Target: ImmA/IrrE family metallo-endopeptidase from a Peptococcaceae bacterium: MIQLHWAINRAFEVLEKYDLWDTYVGLRQLRMICDNQDVYYTTFPFRGRIRERYVRTSDDIKVLTVDRRALGDTAMHKHLIAHGLGHHFLHQGNHCHLHTLYLDKQEIEAEQFAAVLLVPPGVLRSEDSWTPKKIALRCRVPTNVAARRFRIMERVGM

Starting nanobody binder, numbered sequentially along the chain: QVQLVESGGGLVQAGGSLRLSCAASGRTSRIYVMGWFRQAPGKEREFVAAINLFNGNTYYADSVKGRFTISRDNAKNTVYLQMNSLKPEDTAVYYCAALGPYNWDLAAESFSYWGQGTQVTVSS

The predicted pose of the binder on its target:
Amino acid sequence: MIQLHWAINRAFEVLEKYDLWDTYVGLRQLRMICDNQDVYYTTFPFRGRIRERYVRTSDDIKVLTVDRRALGDTAMHKHLIAHGLGHHFLHQGNHCHLHTLYLDKQEIEAEQFAAVLLVPPGVLRSEDSWTPKKIALRCRVPTNVAARRFRIMERVGM
Amino acid sequence: QVQLVESGGGLVQAGGSLRLSCAASGRTSRIYVMGWFRQAPGKEREFVAAINLFNGNTYYADSVKGRFTISRDNAKNTVYLQMNSLKPEDTAVYYCAALGPYNWDLAAESFSYWGQGTQVTVSS
Repeated sequence: MIQLHWAINRAFEVLEKYDLWDTYVGLRQLRMICDNQDVYYTTFPFRGRIRERYVRTSDDIKVLTVDRRALGDTAMHKHLIAHGLGHHFLHQGNHCHLHTLYLDKQEIEAEQFAAVLLVPPGVLRSEDSWTPKKIALRCRVPTNVAARRFRIMERVGM
Repeated sequence: QVQLVESGGGLVQAGGSLRLSCAASGRTSRIYVMGWFRQAPGKEREFVAAINLFNGNTYYADSVKGRFTISRDNAKNTVYLQMNSLKPEDTAVYYCAALGPYNWDLAAESFSYWGQGTQVTVSS
């Protein structure tokens, strides 16, 4: 049964919960979600290919660590927070550690979640002609996130 | 809440054309599909056509394929049904309907919002 992309549906539920269906989702909104979810947000000067880490301890302490190199790039910064929130909302009860290179199922799901969270349906509903470039500019997201969101809109219809 | 208002119905001779319009107002960002159903006297309401407001994909009942065309204008929150080559069997009250998120099912009971209906009568 291909009801649909449960990662995408989870993102819709989060957008509803925080009343973000029709709005620009910026750093303020993402940080508010972290606070509401008791996810401790911090930064670290990672080296190499690590951009972010989400950790959930056995006593339910949740930490999202974002690479300091991303703080000067709003689109990348938002992407990393949204991706980490993807692990938080989708992989509850699992302790997930971001691995930088792999297309495993959980990373794909977190990317689908992030794309929808950062580009809400109500924004896309406002016009008839979207492209990945237009999405990236309008929502201030990286081009790969915009392209993924565009494909979701085309294939899922939202 | 979402309100739907139809217009464009009327009397037309067989072979003729009509264009129906449906304007949506209220919290329209929550609508992802809009479409048309029709109900002839003594019959159950039947699906006619629908359009996805995000990607533009269209869907038609077999009885109207090739004759009816559904289209959208998201800036005006309006959908249109161009009805060509009309037949007496097309005589019915036409209802605009809108589907909210989370469910993809074109059955009438899945649609959350309905217009008041507009009469289309095709005379022979």

All structures and binding effects here are computed, and would need experiments to confirm them.

## Trial 1: position 29

Serine 29 to histidine changes a CDR1 residue that hydrogen-bonds to target Asp22 and, through its backbone, to target Trp21. The prediction is a large regression from the running best, the starting design. No reliable binding pose emerges, perhaps because a ring is too bulky to sit against this target loop.

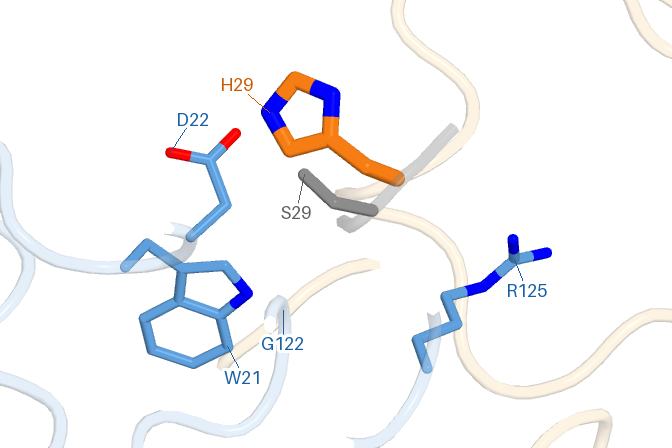
Serine 29 to histidine near target Trp21 and Asp22, with the old side chain gray, the new one orange and target residues blue. The close-ups each come from a single predicted structure, whose polar contacts are dashed; the text counts only contacts that most of the models share.

## Trial 2: position 52

Asparagine 52 to threonine replaces a CDR2 side chain that rests on target Gly157 and hydrogen-bonds to its backbone. With this swap, engagement with the target will likely be severely impaired. The binder's placement becomes uncertain, which suggests that the bond depends on the reach and shape of asparagine's amide.

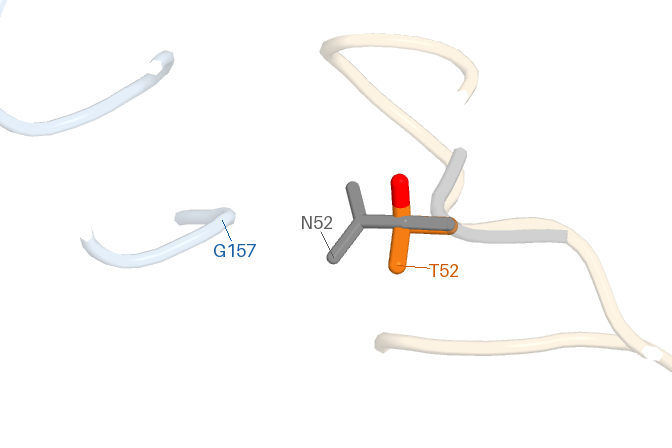
Asparagine 52 to threonine, laid onto the earlier pose beside target Gly157.

## Trial 3: position 30

Arginine 30 to tyrosine alters a CDR1 residue that forms a salt bridge with target Glu16 and lies against target Trp21. The swap is predicted to make the binder more potent, and it is carried forward.

Tyr30 hydrogen-bonds to Glu16 and packs against both target residues. Binder Tyr102 gains contacts with target Asn9 and Glu13, while the framework loses some with target Glu127 and Asp128. A ring with a hydroxyl probably suits this partly aromatic, partly acidic spot.

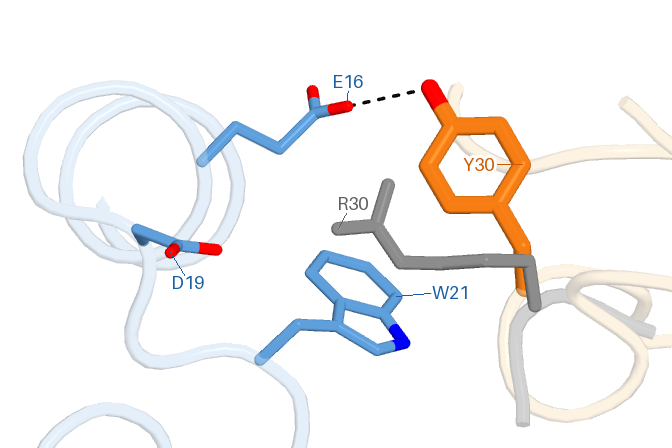
Arginine 30 to tyrosine beside target Glu16 and Trp21.

## Trial 4: position 27

Arginine 27 to glycine removes a CDR1 side chain that only grazes target Trp21. It may leave the binder far less potent than the running best.

Gly27 makes no lasting contact. Binder Arg72 regains contacts with target Asp128, but binder Tyr30 and Asn74 lose their hydrogen bonds to target Glu16 and Asp128. Glycine's flexibility may unsettle the loop.

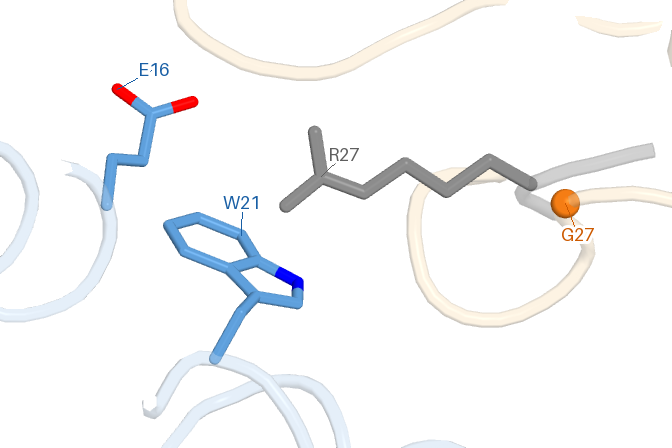
Arginine 27 to glycine near target Glu16 and Trp21.

## Trial 5: position 52

Asparagine 52 to arginine puts a long, charged side chain in place of the amide bonded to target Gly157. The computed result is a large step back from the running best. As with threonine, there is no dependable pose, so the site seems to need a particular geometry beyond the ability to donate a hydrogen bond.

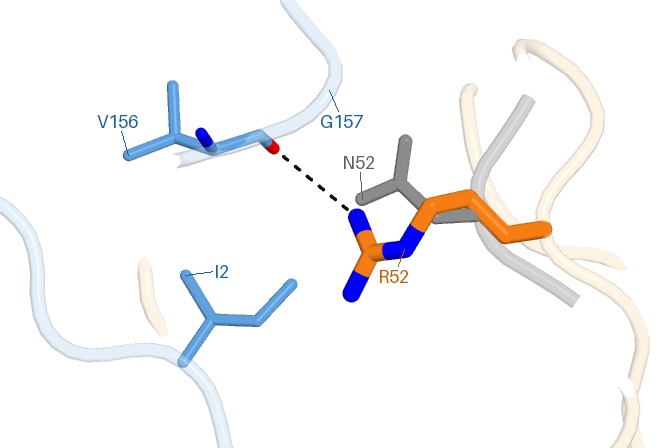
Asparagine 52 to arginine near target Val156 and Gly157.

## Trial 6: position 110

Serine 110 to asparagine changes a CDR3 residue with no stable target contact. Engagement is expected to be enhanced, and the swap joins the running best.

Asn110 also stays off the target, but binder Pro101 now packs against target Met158, and binder Trp104 against target Phe12. The benefit may come indirectly, through the shape of CDR3.

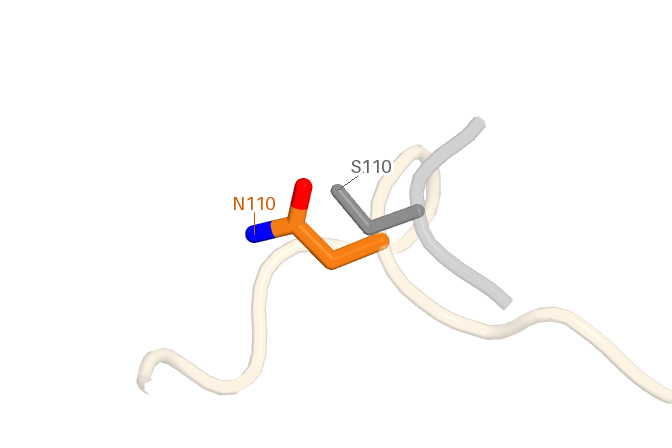
Serine 110 to asparagine, with no target residue close enough to draw.

## Trial 7: position 54

Phenylalanine 54 to tyrosine adds a hydroxyl to a CDR2 ring nestled among target Pro121, Leu124, Arg125, Met153, Gly157 and Met158. This renders the binder much less potent in the prediction. No convincing pose is found, possibly because this largely nonpolar pocket has neither room nor a partner for the hydroxyl.

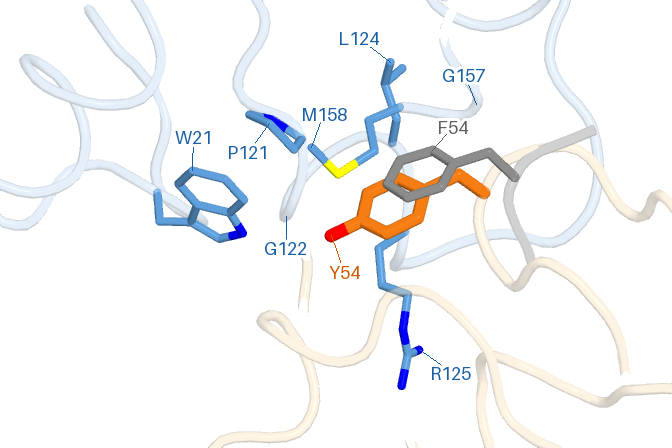
Phenylalanine 54 to tyrosine among target Pro121, Leu124, Arg125 and Met158.

## Trial 8: position 53

Leucine 53 to tryptophan enlarges a CDR2 residue that leans on target Arg125. Relative to the running best, the binder is likely to be far less potent. Its pose cannot be assigned with confidence. The large ring may crowd Arg125, which also hydrogen-bonds to binder Thr28, Ile31 and Asn77.

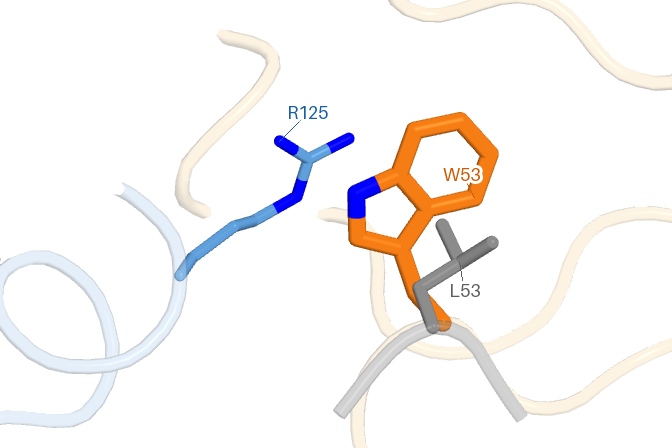
Leucine 53 to tryptophan beside target Arg125.

## Trial 9: position 32

Tyrosine 32 to serine shrinks a CDR1 residue that touches target Met158. The prediction is an improvement on the running best, so the swap is kept. Ser32 still touches Met158. The ring appears dispensable, though the contacts do not explain the gain.

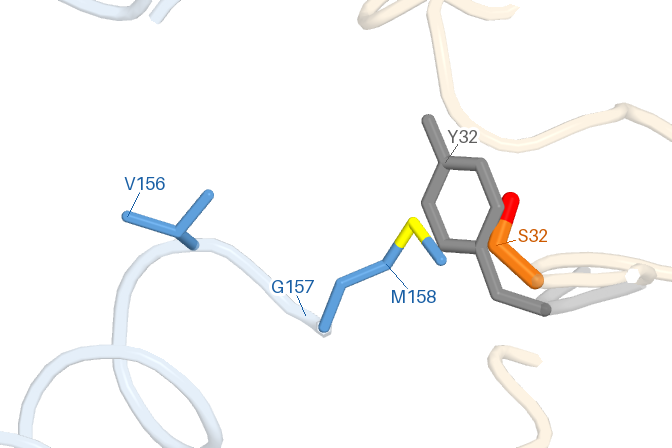
Tyrosine 32 to serine near target Gly157 and Met158.

## Trial 10: position 29

Serine 29 to glutamine lengthens the residue that hydrogen-bonds to target Trp21 and Asp22. If the binder takes on this swap, its engagement will likely be greatly weakened. Like histidine, glutamine yields no trustworthy pose, suggesting that this position needs to be small as well as polar.

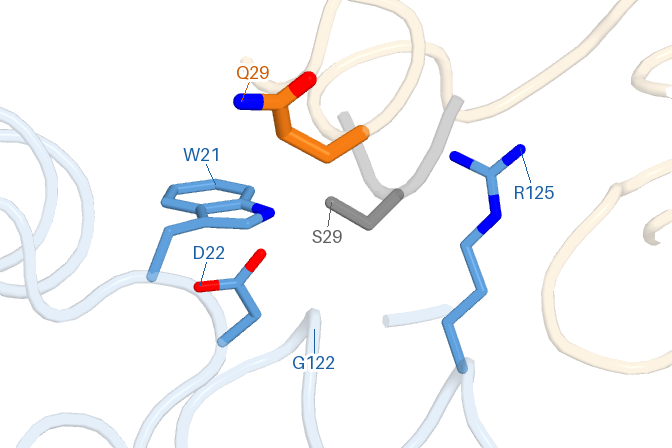
Serine 29 to glutamine near target Trp21 and Asp22.

## Trial 11: position 55

Asparagine 55 to serine shortens a CDR2 side chain that hydrogen-bonds to the backbone of target Glu154. The modelled binder becomes much less potent.

Ser55 has no steady contact, probably because it cannot reach that backbone. Binder Pro101 also loses its packing with target Phe12, and binder Trp104 with target Met158.

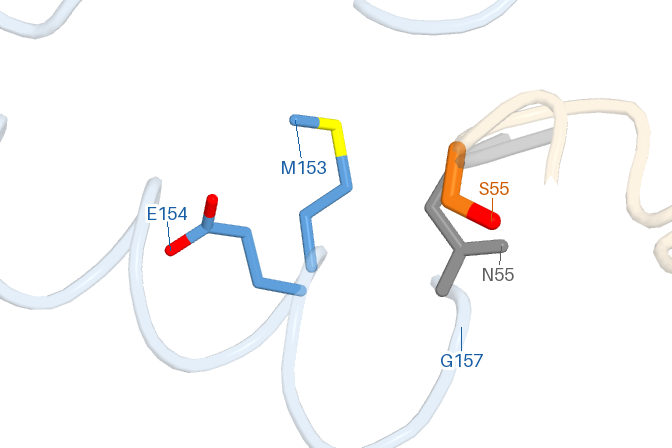
Asparagine 55 to serine near target Met153 and Glu154.

## Trial 12: position 101

Proline 101 to threonine replaces a CDR3 ring that packs against target Phe12, Trp21 and Met158. It may render the binder less potent than the running best.

Thr101 keeps none of these contacts. The contact between binder Tyr102 and target Asn9 also goes, as does the bond from binder Tyr30 to target Glu16, while binder Arg72 returns to target Asp128. Proline likely supplies both a nonpolar surface and a stiff backbone.

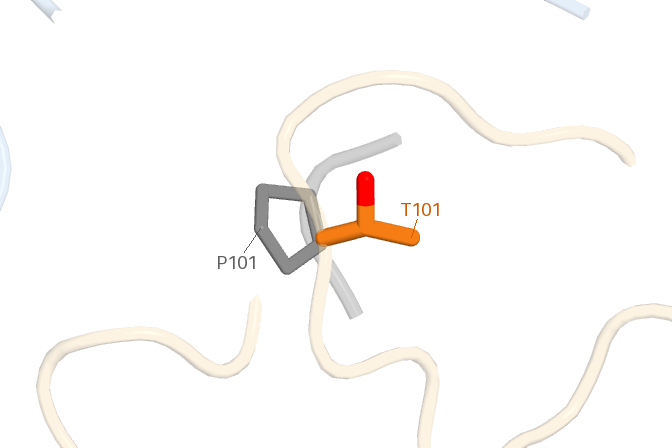
Proline 101 to threonine, with the old binder laid onto the new pose and no target residue close enough to draw.

## Trial 13: position 54

Phenylalanine 54 to isoleucine puts a smaller, branched side chain in the pocket lined by target Pro121, Leu124, Arg125, Met153, Gly157 and Met158. The computed outcome is a regression from the running best.

Ile54 reaches all of these except Pro121, and binder Thr28, Tyr30 and Ser32 each lose a target contact. Isoleucine seems to match the pocket's chemistry without filling it.

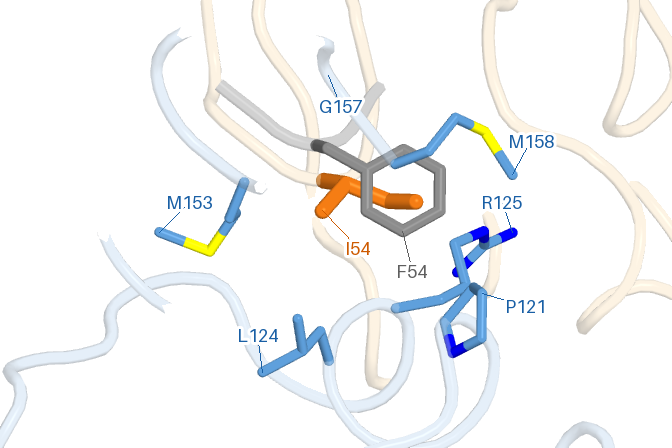
Phenylalanine 54 to isoleucine among target Pro121, Leu124, Met153 and Met158.

## Trial 14: position 54

Phenylalanine 54 to serine places a small polar residue in the same target pocket. Engagement is expected to be strongly impaired.

Ser54 touches only target Gly157, hydrogen-bonding to its backbone, and binder Pro101 and Trp104 lose touch with target Met158. One new bond apparently cannot replace the lost packing. Together, the swaps here point to a pocket that wants full, nonpolar filling.

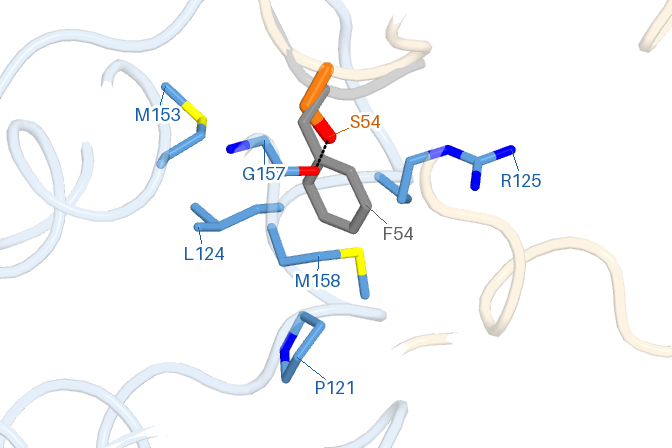
Phenylalanine 54 to serine among target Leu124, Met153, Gly157 and Met158.

## Trial 15: position 104

Tryptophan 104 to tyrosine changes a CDR3 residue that contacts target His5, Ile8, Asn9, Phe12, Val156 and Met158, with a hydrogen bond to Asn9. The swap makes the binder more potent in the prediction and is carried forward.

Tyr104 keeps His5, Val156 and the bond to Asn9, but gives up the rest. The smaller ring may fit more easily, although the contacts alone do not account for the improvement.

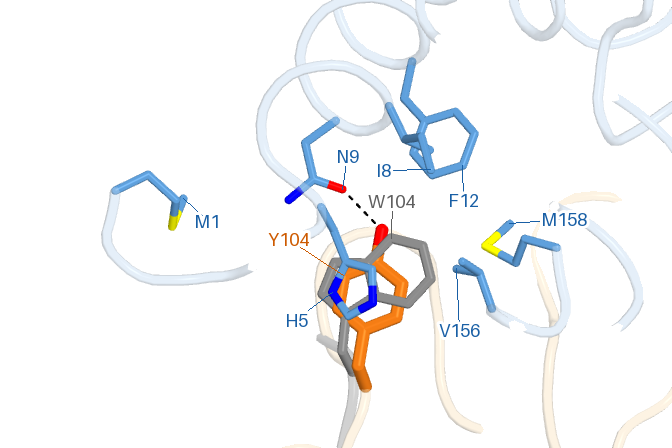
Tryptophan 104 to tyrosine near target His5, Asn9, Phe12 and Val156.

## The overall best

The best design carries Tyr30, Ser32, Tyr104 and Asn110. It is predicted to bind far better than the start, with a confidently modelled interface.

Final sequence: QVQLVESGGGLVQAGGSLRLSCAASGRTSYISVMGWFRQAPGKEREFVAAINLFNGNTYYADSVKGRFTISRDNAKNTVYLQMNSLKPEDTAVYYCAALGPYNYDLAAENFSYWGQGTQVTVSS

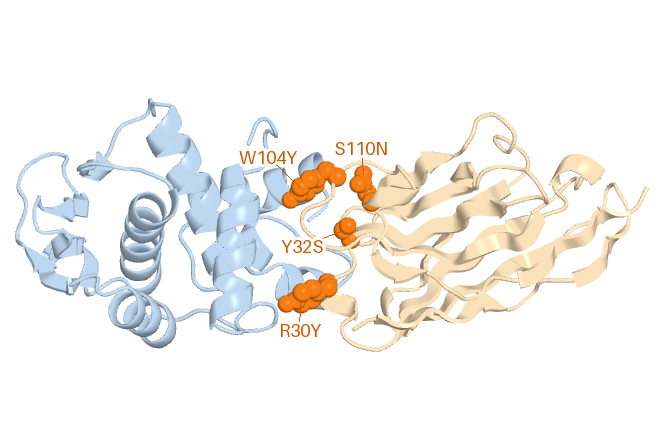
The final complex, with the target pale blue, the binder pale orange and the changed side chains as orange spheres.

## What this target wants

In CDR2, the predictions favor Phe54 filling the pocket around target Leu124 and Met153, Leu53 against target Arg125, and asparagines at 52 and 55 bonded to the target backbone.

In CDR1, they favor a small Ser29 at target Asp22, Tyr30 spanning target Glu16 and Trp21, and serine over tyrosine at 32. In CDR3, they favor Pro101 on the target's nonpolar patch, Tyr104 bonded to target Asn9, and Asn110 away from the interface. Binder Tyr102, Asn74 and Asn77 also make contacts but are never varied.

The predictions argue against extra bulk at binder positions 29 and 53, a smaller or more polar residue at 54, replacing the amides at 52 and 55 or the proline at 101, and glycine at 27.